Scientist: The target is transcription termination/antitermination protein NusG.

Target sequence: MESHEKRWYVLHTYSGYENRVKSNLESRAQSMGMEDYIFRVVVPEEEVRQVKDGQAKETIEKTFPGYVLVEMVMTDQAWYIARNTPGVTGFLGSHGGGSKPTPLLPEEVDRIMKRMGTETTVSDIDVKEGDTVKVIAGSFANMTAKVVEVDHEKQKIKATVEMFGRETAAELGFDQIDTF

Starting binder: SEEIEEFARRRLRYHFRYEGYDIEDADDREEIFDGFYDIALVILPFIFGVSEEEVRRVLERLREYLRRLR

A model of the two together, with the target as the first chain:
């Protein structure tokens, strides 16, 4: 199914080529007049705060080594340009070599972008004891939880979730919750 | 667990519909499923904060589910 709508797709790349692919694909889109078809190219990475011996260290780590996200209109020409960008080995989500790839769901894109945004660095959750949060992943997805404890070092919270008139204790990662 | 499996099942149906099929009607189910498997194995561990191995187990249960559909 061909569509004129922008959607997000996953490109597989050689490991270590992600940023070069981003630069090359963005440049090719501009120079070839494909700015109406190839829009954003994102290398999923996040600054990771590590605590060792009581000291915080900040490093940049790629969340998807070997993969790059591209926002594009899936036409034959746009597909060809992306696929033939140096360092790209193909699109994910195809069955058989010639089939068109399936785009990401909007919910998937939202979750990926949220994790690689500035909100996921250094004890970056803006949540305190007593706050109410929405669970977006895990066993309690789509439920609300009341925060009991925040562990910024482990990037987890302890919370209570009300189920069937009972409060149930849950341990949730920062990536498993969303603020209202 | 159950939430991951529910999400993965919904994504599986989306994947088939994008290919132009209801999941029950597809003649090349295994090939279409393999495309779904490849992308789900990359993104679901990240989205749910779980191991790749745990996601593989979910996806293999979905493969068996697919094979039993008529």
């Amino acid at each position: 199914m061909e569509s004129h709508e922008k959607r997000w797709y996953v490109l597989h790349t050689y490991s270590g080529y992600e940023n070069r692919v981003k630069s090359n694909l963005e440049s090719r889109a501009q120079s070839m007049g494909m700015e109406d078809y190839i829009f954003r190219v994102v290398v999923p990475e996040e600054e990771v705060r590590q605590v060792k011996d009581g000291q915080a260290k900040e490093t940049i780590e790629k969340t998807f080594p070997g993969y790059v996200l591209v926002e594009m209109v899936m036409t034959d020409q746009a597909w060809y340009i992306a696929r033939n960008t140096p360092g790209v080995t193909g699109f994910l989500g195809s069955h058989g070599g010639g089939s068109k790839p399936t785009p990401l769901l909007p919910e998937e894109v939202d979750r990926i972008m949220k994790r690689m945004g500035t909100e996921t660095t250094v004890s970056d959750i803006d949540v305190k004891e007593g706050d109410t949060v929405k669970v977006i992943a895990g066993s309690f997805a789509n439920m609300t939880a009341k925060v009991v404890e925040v562990d910024h070092e482990k990037q987890k919270i302890k919370a209570t979730v009300e189920m069937f008139g009972r409060e149930t204790a849950a341990e949730l990662g920062f990536d498993q919750i969303d603020t209202f | 667990s159950e939430e991951i499996e529910e999400f993965a099942r919904r994504r599986l149906r989306y994947h088939f519909r994008y290919e132009g099929y209801d999941i029950e009607d597809a003649d090349d189910r295994e090939e279409i499923f393999d495309g779904f498997y490849d992308i789900a194995l990359v993104i679901l561990p990240f989205i749910f904060g779980v191991s790749e191995e745990e996601v593989r187990r979910v996806l293999e249960r979905l493969r068996e589910y697919l094979r039993r559909l008529r």

All structures and outcomes here are computed predictions, with no measurements behind them.

The first design is E31M/F46W. Binder E31 touches target H95, while F46 lies against target T63, F64, I112 and R115. What happens?

Colleague: Predicted affinity is about the same, so the starting binder remains our template. Both new residues keep those contacts, and W46 also reaches target M116, suggesting room for a larger ring.

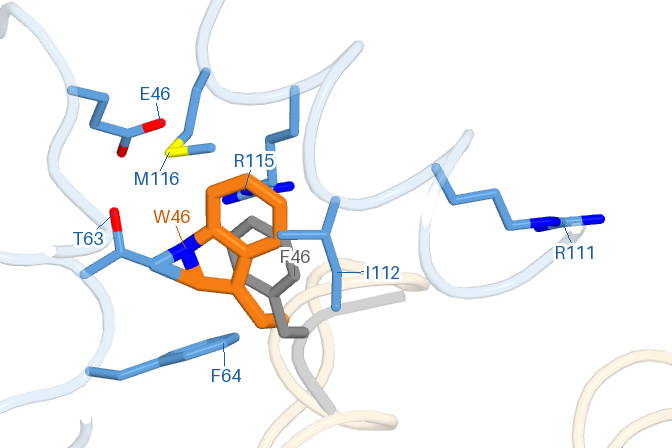
F46W beside target F64, I112 and M116, with the old side chain gray, the new one orange and target residues blue. The close-ups each come from a single predicted structure, whose polar contacts are dashed; the text follows the consensus of the predictions, so the two can differ.

Scientist: In the binder's first helix, E19 touches and hydrogen-bonds to target H95. What about E19Q?

Colleague: The modelled interface improves greatly, and this becomes the template. Q19 leaves H95 and hydrogen-bonds to target T102 and the K100 backbone. Unlike glutamate, glutamine can donate hydrogen bonds, which probably suits this loop.

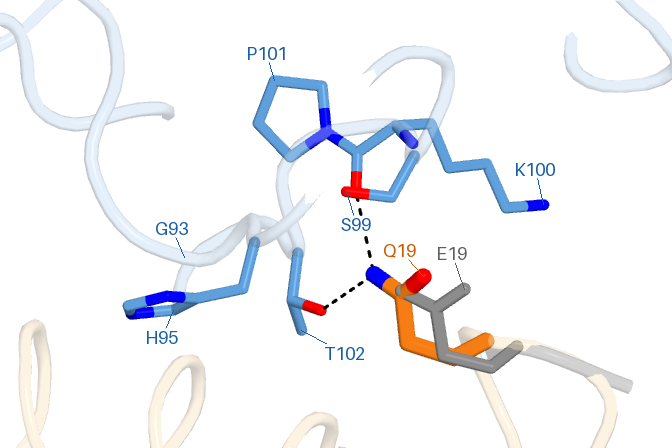
E19Q near target H95, K100 and T102.

Scientist: Binder R11 rests against target L105 and forms a salt bridge with E108. How does R11H fare?

Colleague: It comes out behind in the prediction. Histidine touches both residues, but the salt bridge becomes a hydrogen bond. Losing that charge pairing likely outweighs the contacts gained elsewhere with target R111.

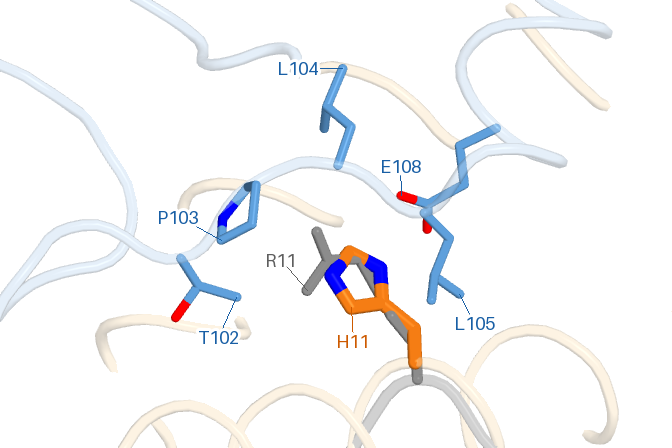
R11H beside target L105 and E108.

Scientist: Next is Q19A/G35Q. Binder Q19 has its loop hydrogen bonds, and G35, in the second helix, only grazes target G93, S94 and H95.

Colleague: Predicted affinity falls. Q35 settles against target H95, but A19 has no stable contact. The missing hydrogen bonds are a plausible cause, though the edits aren't separated.

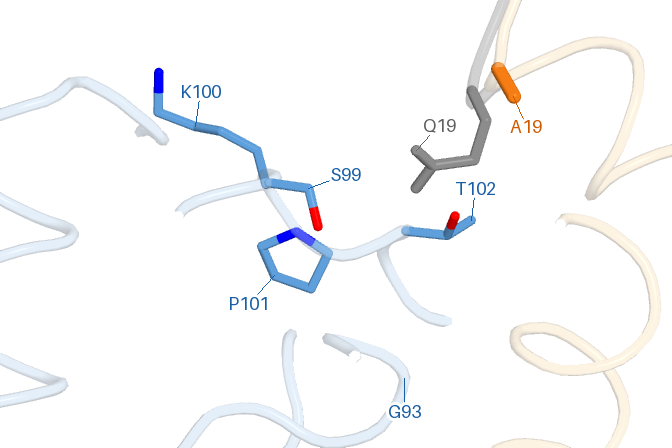
Q19A near target K100 and T102.

Scientist: And Y14F/I39N? Binder Y14 hydrogen-bonds to target R7 and touches T102 and L105. Binder I39 sits against target V10, L92, G93 and L104.

Colleague: That is a poorer predicted binder. F14 keeps its packing and adds target P103, but loses the hydrogen bond. N39 retains only target L92. Removing the hydroxyl could hurt, as could putting an amide on a hydrophobic patch.

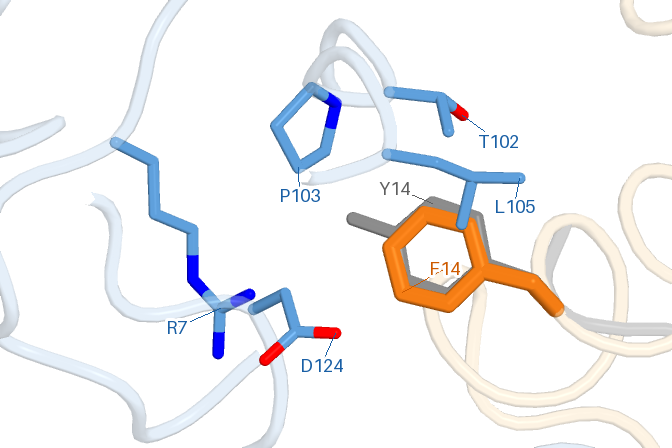
Y14F near target R7, P103 and L105, with the old binder overlaid on the new pose.

Scientist: What does I39F do on that same patch?

Colleague: The modelled interface deteriorates sharply. F39 touches target L92, T102 and L104, losing V10 and G93. The binder's first helix also loses contacts, including R10's salt bridge to target E107. The ring may be too bulky to let both helices sit well.

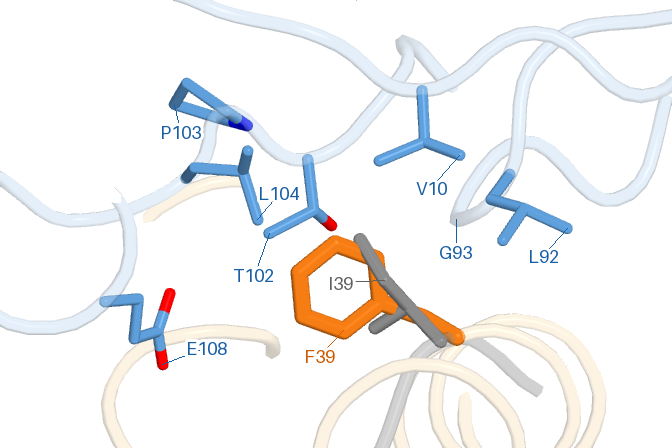
I39F among target V10, L92, T102 and L104.

Scientist: Consider F7H/I39L. Binder F7 leans on target E107 and E108, and I39 occupies the patch we just described.

Colleague: Predicted affinity rises, and both edits join E19Q in the template. H7 hydrogen-bonds to target E108, while L39 keeps target V10, L92 and G93. Binder E3 gains a salt bridge to target R111, which binder F48 now touches too. Histidine may suit the acidic surface while leucine preserves hydrophobic packing, but neither can take sole credit.

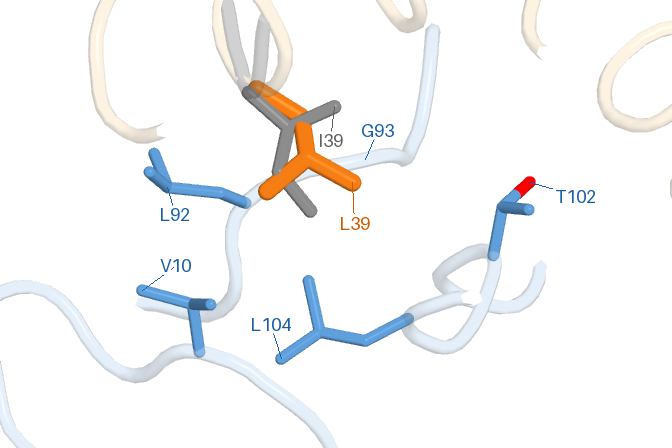
I39L beside target V10, L92 and G93.

Scientist: Binder L44 only brushes target E108. What comes of L44Q?

Colleague: The edit is predicted to be harmful. Q44 makes no lasting target contact, so the contacts don't explain this. Perhaps leucine supports the binder's own fold.

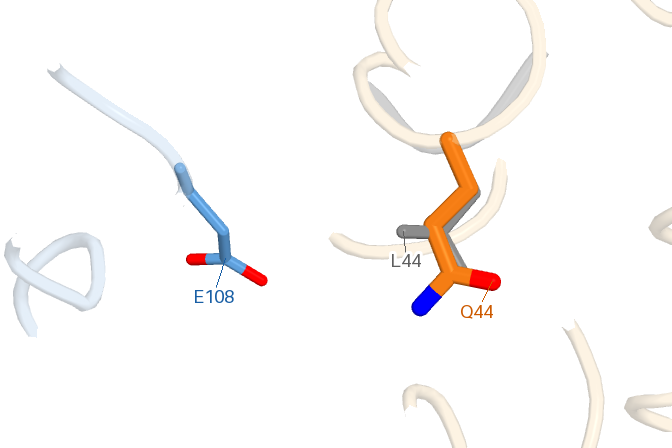
L44Q near target E108.

Scientist: G49, in a binder loop, has marginal contact with target R115. What about G49D?

Colleague: The prediction is essentially level, and the template stays. D49 forms a salt bridge with R115, possibly too exposed to water to add much.

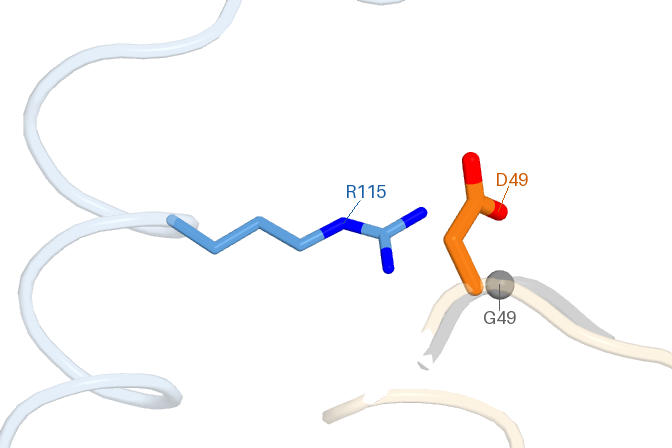
G49D beside target R115.

Scientist: Now Y18N/I47N. Binder Y18 hydrogen-bonds to target Y9 and covers K100, T102 and P103. Binder I47 meets target E108, R111 and I112.

Colleague: This design comes out behind in the prediction. N18 hydrogen-bonds with target K100, P101 and T102 but loses Y9 and P103, while N47 loses target I112. The new polar contacts apparently don't repay what is lost at one or both sites.

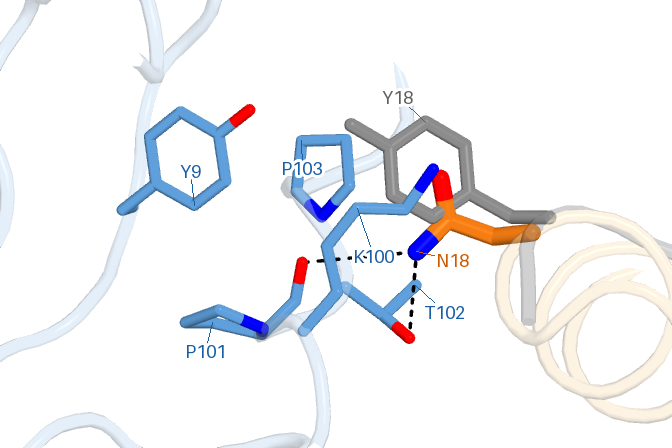
Y18N near target Y9, T102 and P103.

Scientist: How about E31R/V42P? Binder E31 touches target H95, and V42 touches target Y67 and L92.

Colleague: Predicted affinity hardly moves, so neither edit is kept. R31 still meets H95, suggesting that charge matters little there. P42 keeps target Y67 and trades L92 for F64.

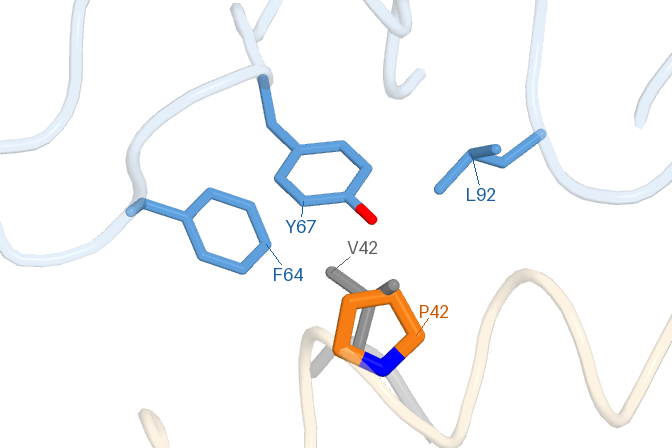
V42P among target F64, Y67 and L92.

Scientist: Binder F46 contacts target F64, I112 and R115, and its backbone hydrogen-bonds to R115. What does F46Y change?

Colleague: It is predicted to be harmless, but isn't adopted. Y46 keeps the packing and adds target T63, while the backbone hydrogen bond disappears. The aromatic ring probably does most of the work.

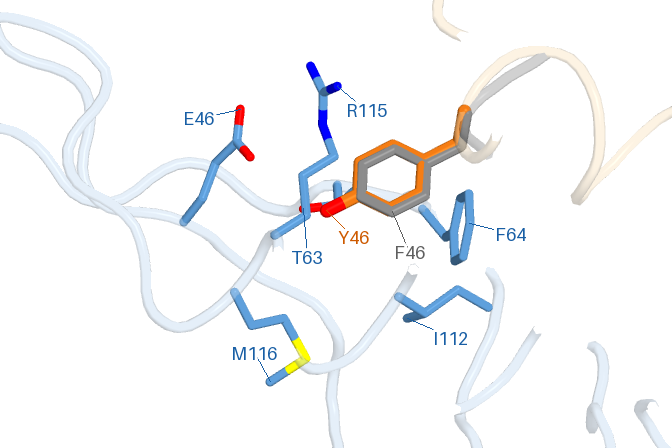
F46Y near target T63, F64 and R115, with the old binder overlaid on the new pose.

Scientist: And V42P alone, replacing the valine against target Y67 and L92?

Colleague: It roughly ties with the template in the prediction, so valine stays. P42 again touches target F64 and Y67. Proline usually strains a helix, and the contacts don't reveal why it is tolerated here.

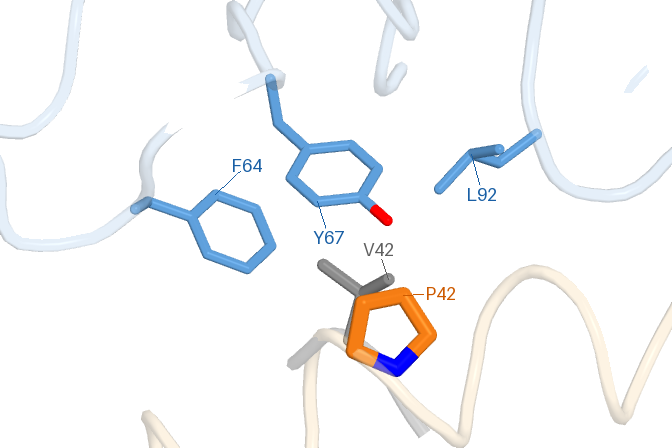
V42P on its own, beside target F64, Y67 and L92.

Scientist: What if that valine becomes tryptophan, V42W?

Colleague: The modelled interface is about as good as before, and the template stands. W42 keeps both contacts and adds target V10, F64, L69, L104 and I112. Losses elsewhere, including binder E3's salt bridge to target R111, may offset the broader packing.

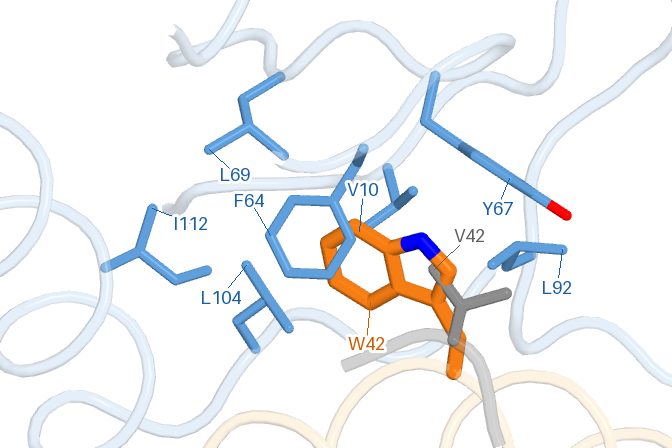
V42W among target V10, F64, Y67, L92 and I112.

Scientist: Take H7Y/I43K. Binder H7 hydrogen-bonds to target E108, and I43 lies against target L104 and E108.

Colleague: Predicted affinity falls. Y7 keeps the hydrogen bond and K43 adds a salt bridge to E108, but binder E3 and R10 lose their bridges, and binder R11 loses its hydrogen bond to the target P103 backbone. Lysine might disturb this polar network, though the larger ring could also be responsible.

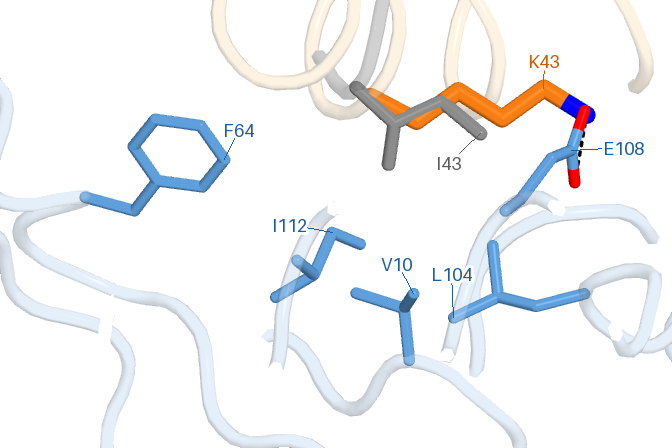
I43K beside target L104 and E108.

Scientist: Which design is best overall?

Colleague: The one carrying F7H/E19Q/I39L, a far better predicted binder than the start, with a confidently modelled interface.

Its sequence: SEEIEEHARRRLRYHFRYQGYDIEDADDREEIFDGFYDLALVILPFIFGVSEEEVRRVLERLREYLRRLR

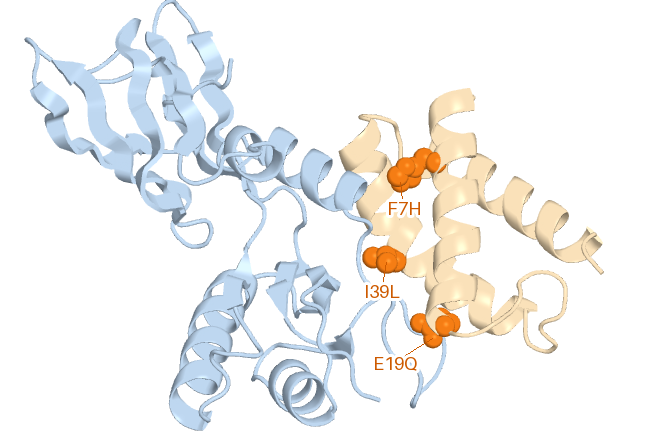
The whole complex, with the target pale blue, the binder pale orange and the F7H/E19Q/I39L side chains as orange spheres.

Scientist: So what does this target want from a binder?

Colleague: On the binder's first helix, the predictions most clearly favor glutamine at 19, hydrogen-bonding to the target loop around K100 and T102. They also favor arginine at 11 against target E108, with binder H7 and R10 meeting the same acidic stretch. Binder Y14 and Y18 supply ring packing, though each changes only in a paired edit.

On the second helix, they favor a medium-sized aliphatic residue at 39, against target V10 and L92, and hydrophobic residues at 43, 44 and 47. Position 46 accepts different aromatics, while 31, 42 and 49 tolerate the substitutions tried without predicted gain. The predictions argue against phenylalanine at 39, histidine at 11 and polar replacements for the hydrophobic residues at 39, 43, 44 and 47, although only at 44 is a polar edit tested alone.